An aspartate on one helix of the target lies between two kinds of surface: a stretch rich in charged side chains and a hydrophobic patch edged by histidines. The target is a cupin domain-containing protein from Methylobacterium, possibly a single domain of it, and the binder is a 121-residue nanobody. All structures and binding effects described here are computed, and none is measured.

Target sequence: MRPKPILQLTGESPGPRQADDWRDAVAPFWDFTIRREDLSDFRGQSRVRHLGTAIVCSARASGLRFMRARALTARMGVDHIVAHMRVSGQSRVAIGGRERDCAPGDICLFDLSQPLSAASTDYEAITVVLPRPLFGSRQSGLDALHGSVIRGATPFGRMLNDHLRSLSAHATGFSEPEAAAAAEATAALLGAATLGL

Starting nanobody: QVQLVESGGGLVQAGGSLRLSCAASGFNIVTNLMHWYRQAPGKEREWVAAINSLFRSTHYADSVKGRFTISRDNAKNTVYLQMNSLKPEDTAVYYCNVPLRRGYSPERDYWGQGTQVTVSA

In silico complex, binder last:
């Protein structure tokens, strides 16, 4: 059985309805605030697919401020590693008083068992969500990755960008064994990229 | 409009089984954490189980582990609770629940009307 999108926003007009649909789409990851004056033009679209035990998501949305509070982390009860690559737009991520910028091409890493907050411009992103067992022997130390950034301008970062774009473009065509292999390969590449962080 | 409709309750002898359903509308169960709660007469509502369809994870209260299984059918936007090896102390009204945020309002819990489960000795 081939993977298919779990959630796709298809609202006809920007605005409050798309903002509610976006809240539902991103609910496992964060909540967000939006000023009333920004609501009339809000856009948010995403597609989410399983890739074996992993998840791949592509998204395009209006800029916003978002957070994963401790209450949300406790309620969801998951510890997956998220790799969030900016295709366009910029974000600033705050974790424990430290801030890091994530520009187009960069990949920001999150641990879903830990809180964060961020502000983003209008953006397009590709995100992969990986259960910890996919990292094999590198599972130790994953907690320390929260808030780390893999810079897209390095040779390995460019390779990761190409990999994630290809994954997003082709995932719906993978067989179940191919999807599982792609998820394992993605975890291996991300694990390797984090050795020098 | 958010709506949750439970069904499948009834009278069953101890040791028996029942399957509860919760049909959801107005939101997608895949990306929202779905819960079952129950409330026995004269007691406070207690949490029973939860499912996160996106992460494919399930969680259970200690009192029901090994006997109850939460599951879903994403195409029907429906969550299930399979209850096996039922005991008289499982007698309660069972509720489906989802916490959601809408508009500018804070997150709130949405509840179904509940379905009665009665387990006779």
């Amino acid at each position: 059985m081939r993977p298919k999108p779990i959630l796709q926003l298809t609202g006809e007009s920007p605005g409050p309805r798309q903002a509610d649909d976006w809240r539902d789409a991103v609910a496992p990851f964060w909540d967000f605030t939006i000023r009333r004056e920004d609501l009339s033009d809000f856009r948010g679209q995403s597609r989410v697919r399983h890739l074996g035990t992993a998840i791949v998501c592509s998204a395009r949305a209006s800029g916003l401020r978002f957070m994963r509070a401790r209450a949300l982390t406790a309620r969801m009860g998951v510890d997956h590693i998220v790799a969030h690559m900016r295709v366009s737009g910029q974000s600033r991520v705050a974790i424990g008083g430290r801030e890091r910028d994530c520009a187009p091409g960069d990949i920001c890493l999150f641990d879903l068992s830990q809180p964060l907050s961020a502000a983003s411009t209008d953006y397009e992103a590709i995100t992969v969500v990986l259960p910890r067992p996919l990292f094999g022997s590198r599972q130790s130390g994953l907690d320390a990755l929260h808030g780390s950034v893999i810079r897209g301008a390095t040779p390995f970062g460019r390779m990761l960008n190409d990999h994630l774009r290809s994954l997003s473009a082709h995932a719906t065509g993978f067989s179940e064994p191919e999807a599982a292999a792609a998820a394992e390969a993605t975890a291996a590449l991300l694990g390797a990229a984090t050795l020098g962080l | 409009q958010v709506q949750l409709v439970e069904s499948g309750g009834g009278l069953v002898q101890a040791g028996g089984s029942l399957r509860l359903s919760c049909a959801a509308s107005g939101f997608n169960i895949v990306t929202n954490l779905m819960h079952w709660y129950r409330q026995a007469p004269g007691k406070e509502r207690e949490w029973v189980a939860a499912i996160n369809s996106l992460f494919r994870s399930t969680h259970y209260a200690d009192s029901v582990k090994g006997r109850f299984t939460i599951s879903r059918d994403n195409a029907k936007n429906t969550v299930y609770l399979q209850m096996n090896s039922l005991k008289p102390e499982d007698t309660a009204v069972y509720y489906c629940n989802v916490p959601l945020r809408r508009g500018y309002s804070p997150e709130r819990d949405y509840w179904g009307q509940g379905t009665q489960v009665t387990v006779s000795a």

Residues are numbered sequentially along each chain, without an antibody numbering scheme. The aspartate is the target's D24, which the nanobody reaches with T31 of CDR1 and R102 of CDR3. In CDR2, L54 and F55 lie on the hydrophobic patch, while R56 hydrogen-bonds to the target's H50 and G52 backbone. Every replacement is in the nanobody, and each trial is compared with the parent sequence, meaning the best design up to that point.

What does R101->H do in CDR3? Predicted affinity is essentially unchanged, and the parent sequence stays. The arginine forms a salt bridge with the target's D31 but also lies against the like-charged R23. Histidine touches both and hydrogen-bonds to D31, so the lost attraction may be offset by reduced repulsion.

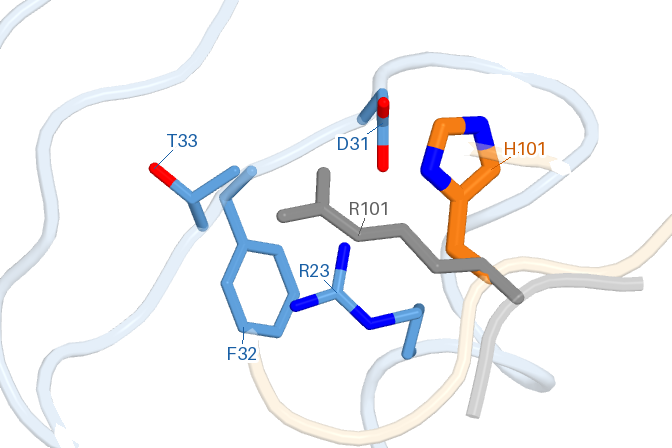
R101->H near the target's R23 and D31, with the old side chain in gray, the new one in orange and target residues in blue. Only one of the repeated predictions is pictured each time, with dashes for its possible hydrogen bonds; the text goes by what most predictions agree on, which may be fewer bonds.

How does T31->L fare in CDR1? It is predicted to diminish binding and is dropped. Threonine hydrogen-bonds to the backbone of the target's D24 and rests against P28. Leucine, which has no hydroxyl, loses both contacts and leans on the target's L7 and A25 instead, apparently a poor exchange.

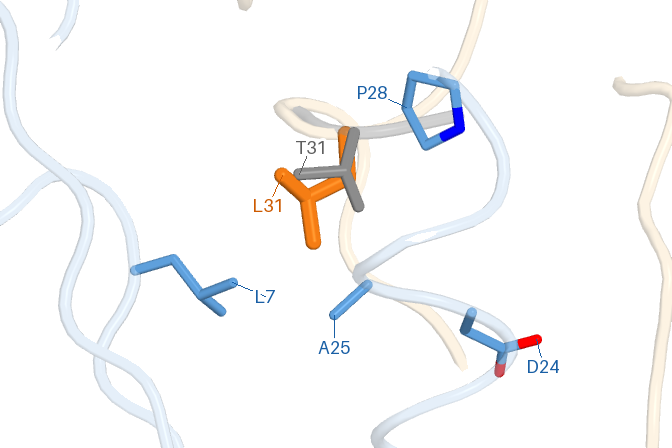
T31->L with the target's L7, D24, A25 and P28.

What follows from Y104->L in CDR3? Predicted affinity is much higher, and this variant becomes the parent sequence. Tyrosine lies against the target's R36 and L39; leucine keeps both and adds I34. A compact, branched side chain probably fits more closely among these two aliphatic residues and the arginine's hydrocarbon stem.

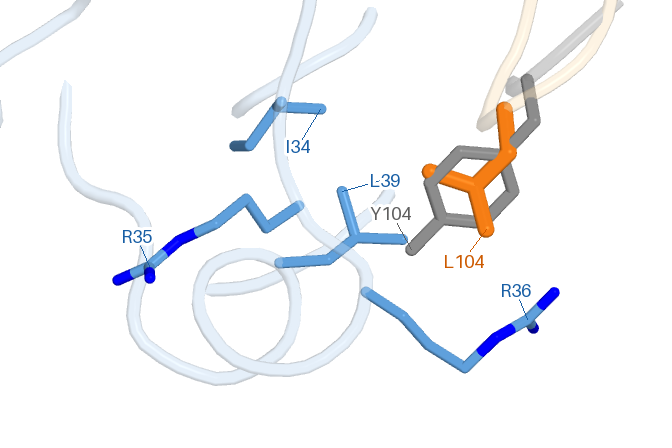
Y104->L with the target's I34, R36 and L39.

And if the same position undergoes L104->D? The variant is predicted to bind worse, so leucine stays. Aspartate only grazes the target's I34 and gives up R36 and L39, while the nanobody's L33 loses contact with the target's R75. In this model the carboxylate seems to sacrifice hydrophobic packing without finding a charged partner.

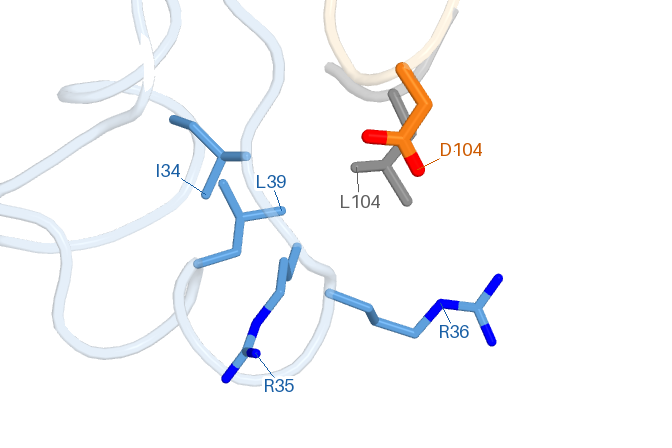
L104->D with the target's I34, R36 and L39.

What is the effect of R101->W? Predicted affinity is far lower, and the replacement is discarded. No reliable pose emerges, so there are no new contacts to examine. Tryptophan cannot reproduce the salt bridge to the target's D31, and its double ring may be too bulky for a space that accepts histidine.

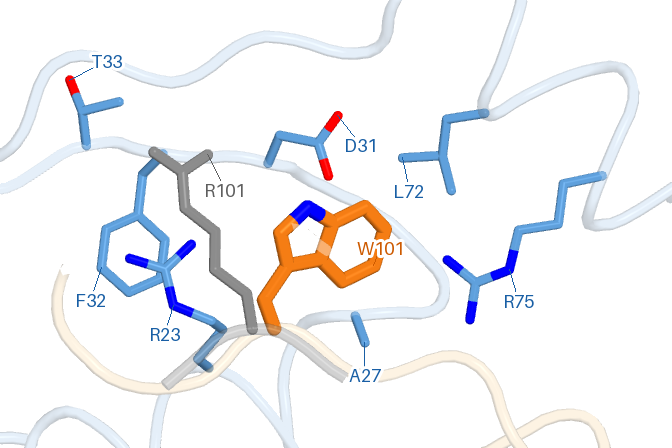
R101->W with target residues including R23, D31 and R75.

How do G26->P/S53->H, in CDR1 and CDR2, act together? They are predicted to diminish binding sharply, and neither is kept. In the parent sequence, G26 has no lasting target contact and S53 just brushes the target's H50. The variant cannot be placed with confidence. Proline might distort its loop, or histidine might crowd the interface, but this trial cannot separate the two.

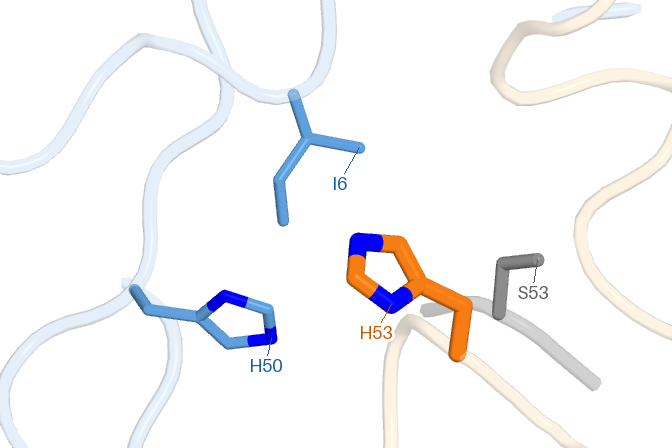
S53->H with the target's I6 and H50.

What comes of S57->I/L104->D, in CDR2 and CDR3? The pair is predicted to boost binding and gives the new parent sequence. Serine makes no stable contact, whereas isoleucine reaches the target's M76 and V78, extending the coverage of the hydrophobic patch. Aspartate gives up the target's I34 and L39 but this time forms a salt bridge with R36.

Elsewhere, the nanobody's N32 and the backbone of N28 gain hydrogen bonds to the target's D24, N52 meets the target's M76, and T31 leaves the target's A25. Since L104->D alone lowers predicted affinity, isoleucine is a plausible source of the gain. It is never tested alone, however, and the two may depend on each other.

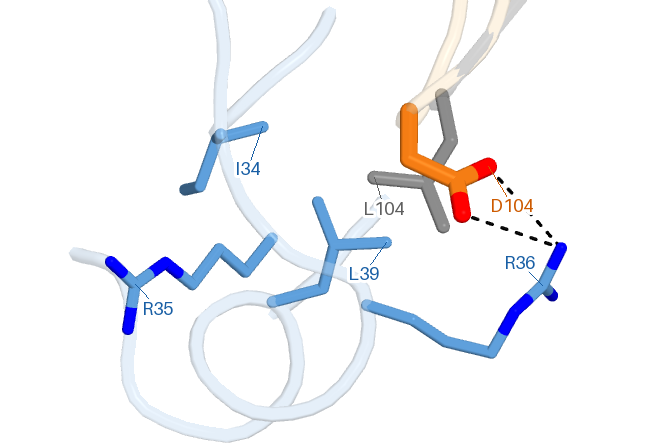
L104->D with the target's I34, R36 and L39.

Where does R101->Y lead? Predicted affinity is lower, and arginine is retained. Tyrosine touches the target's R23 and D31, trading the salt bridge for a hydrogen bond. The nanobody's I57 also loses the target's M76, while N28 gains the target's L7. Histidine makes the same local contacts at no evident cost in the starting design, so ring size may matter more than the lost charge.

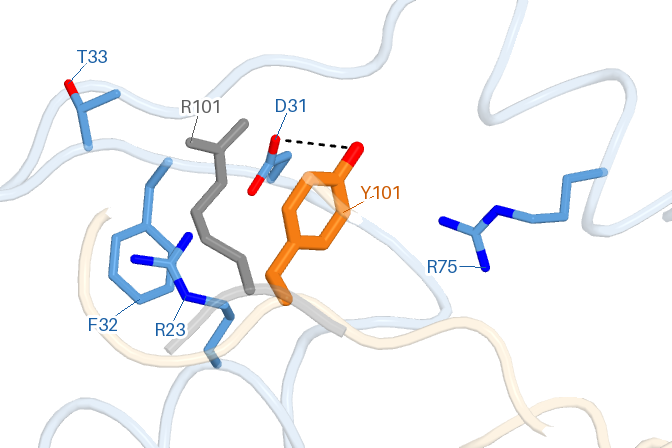
R101->Y with target residues including R23 and D31.

What happens with V30->Y/L54->V, in CDR1 and CDR2? This design is predicted to bind much worse and is set aside. Tyrosine touches the target's I6, just as valine does. At position 54, the shorter valine keeps only the target's P28, losing F29, I55 and the backbone hydrogen bond to H50. That loss of reach is the likelier cause, though neither replacement is isolated.

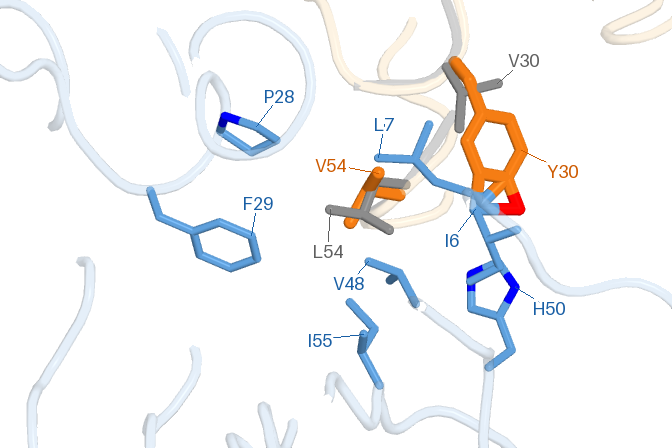
V30->Y/L54->V with target residues including I6, P28, F29, H50 and I55.

How does CDR1 respond to F27->Y/T31->V? Predicted affinity is substantially lower, so the parent sequence stands. Either ring at position 27 only skims the target's D24. Valine is close to threonine in shape but lacks the hydroxyl, and like leucine it trades the target's D24 backbone and P28 for L7 and A25. The nanobody's N52 and I57 also lose their hydrophobic contacts. The repeated pattern suggests that threonine helps position the nanobody, although the tyrosine may share in the effect.

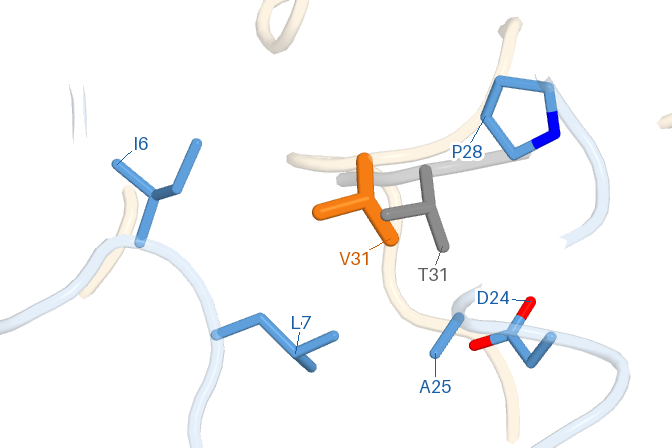
T31->V with target residues including L7, D24, A25 and P28.

What about S53->Y/R102->K, in CDR2 and CDR3? The combination is predicted to diminish binding and is not carried forward. Tyrosine builds on serine's faint contact with the target's H50 and adds L7. Arginine forms salt bridges with the target's D20 and D24, whereas lysine makes neither and barely reaches D20 and R23. The nanobody's T31 also gains the target's A25, and I57 loses M76. Arginine's broad guanidinium may span two carboxylates better than a single amine, but the paired replacements leave that unproven.

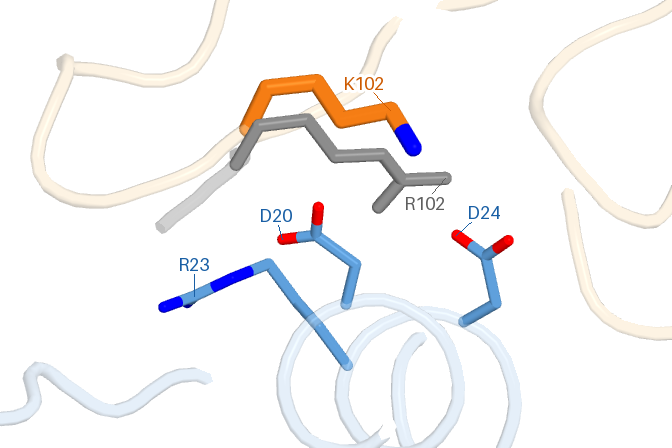
R102->K with the target's D20, R23 and D24.

What do N32->H/D104->L do, in CDR1 and CDR3? The variant is predicted to bind about as well as the parent sequence, which stays in place. Histidine preserves the hydrogen bond to the target's D24 and also presses against it. Leucine exchanges the salt bridge with the target's R36 for packing on I34, R36 and L39. Three other contacts go: the nanobody's N28 with the target's D24, I57 with M76, and the salt bridge from R102 to D20. Both replacements may be neutral, or their effects may cancel.

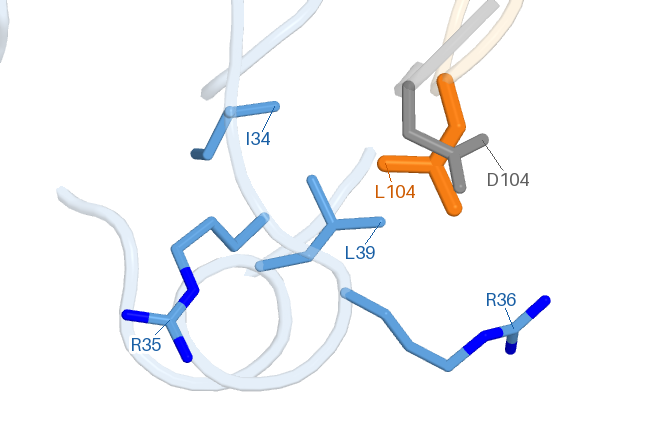
D104->L with the target's I34, R36 and L39.

How does T31->F/R101->Y turn out? Predicted affinity is far lower, and both are dropped. With no dependable pose, the explanation rests on the old contacts: phenylalanine cannot supply threonine's hydroxyl to the target's D24 backbone, and tyrosine cannot form a salt bridge with the target's D31. R101->Y alone has a smaller predicted cost, which suggests that the phenylalanine adds to it.

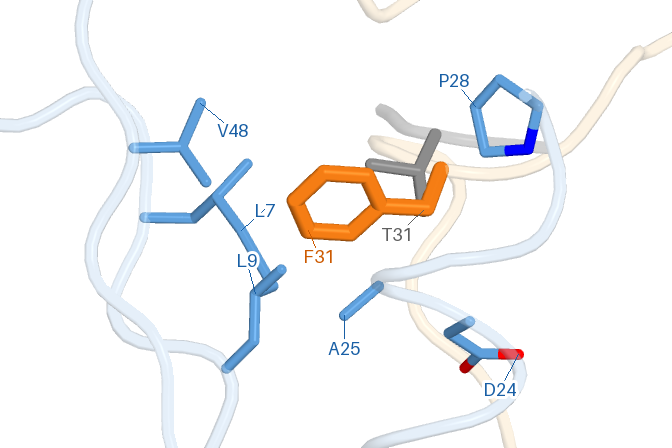
T31->F overlaid on the parent complex, with target residues including D24, A25 and P28.

What results from N32->L/F55->H, in CDR1 and CDR2? The pair is predicted to diminish binding greatly and is discarded. Phenylalanine normally nestles among the target's P28, F29, I55, M76, V78, H80 and L112. The variant adopts a different pose, with histidine against the target's L7, A25 and V48 and hydrogen-bonded to S46. Leucine meets the target's T53 in place of asparagine's bond to D24. A hydrophobic anchor and a polar one are removed together, and either loss could explain the move.

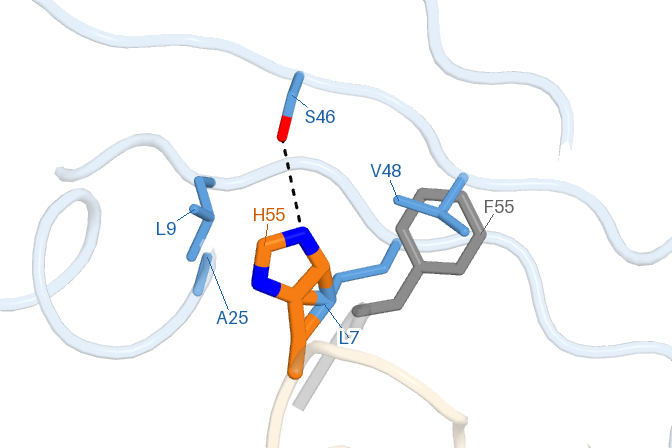
F55->H with the two nanobodies superimposed, near target residues including L7, A25, S46 and V48.

What does L33->H bring to CDR1? This variant is predicted to bind worse, so leucine remains. In the parent sequence it lies against the target's R75 and M76, while histidine keeps only M76. An aliphatic side chain probably suits the arginine's hydrocarbon stem better than a polar ring does.

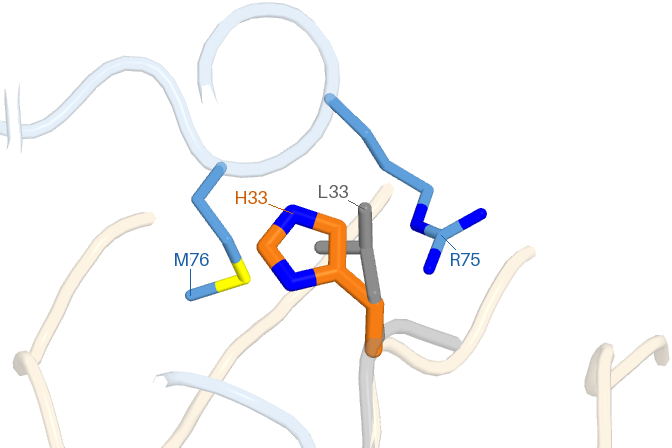
L33->H with the target's R75 and M76.

And what of N32->S in the same loop? Predicted affinity is much lower, and the replacement is not adopted. Asparagine hydrogen-bonds to the target's D24, while the serine variant yields no trustworthy pose. Serine can donate a hydrogen bond too, but it may be too short to reach a partner that both asparagine and histidine contact.

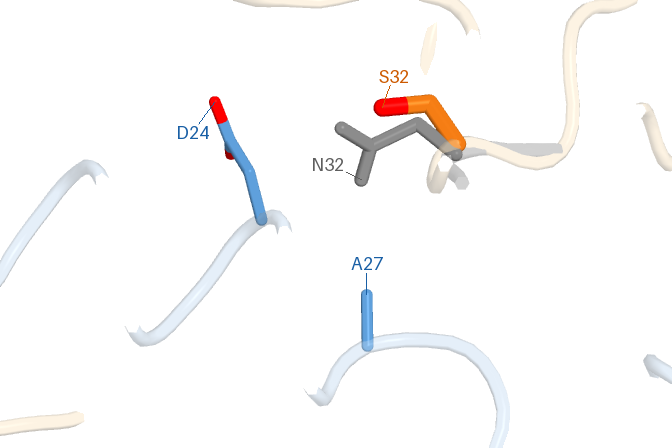
N32->S overlaid on the parent complex, with the target's D24 and A27.

The best design overall comes from the seventh trial and differs from the start by S57->I/Y104->D. It is predicted to bind far better than the starting nanobody, and its interface is modelled with confidence.

Final nanobody: QVQLVESGGGLVQAGGSLRLSCAASGFNIVTNLMHWYRQAPGKEREWVAAINSLFRITHYADSVKGRFTISRDNAKNTVYLQMNSLKPEDTAVYYCNVPLRRGDSPERDYWGQGTQVTVSA

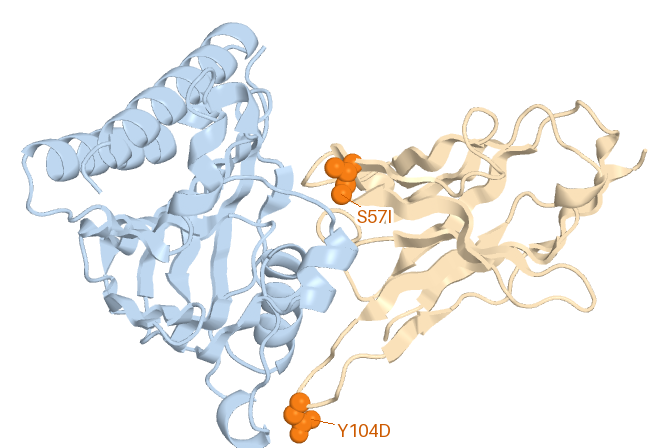
The whole final complex, with the target in pale blue, the nanobody in pale orange and the side chains that differ from the start as orange spheres.

The predictions favor a binder that covers the target's hydrophobic patch with CDR2: leucine at 54 on P28, F29 and I55, phenylalanine at 55 in the middle of the patch, and isoleucine at 57 on M76 and V78. The nanobody's L33 extends this packing to the target's R75 and M76. Around the target's D24, they favor polar side chains of suitable reach: threonine at 31 for its backbone, asparagine or possibly histidine at 32, and arginine at 102 bridging D24 and D20.

Position 101 accepts arginine or histidine opposite the target's D31. Position 104 can use leucine against the target's I34, R36 and L39, or aspartate paired with R36, though aspartate is favored only alongside I57. The predictions argue against hydrophobic replacements at 31, serine at 32, histidine at 33 and large aromatic rings at 101. Less certainly, because they are tested only in pairs, they also argue against a shorter side chain at 54, a polar ring at 55 and lysine at 102.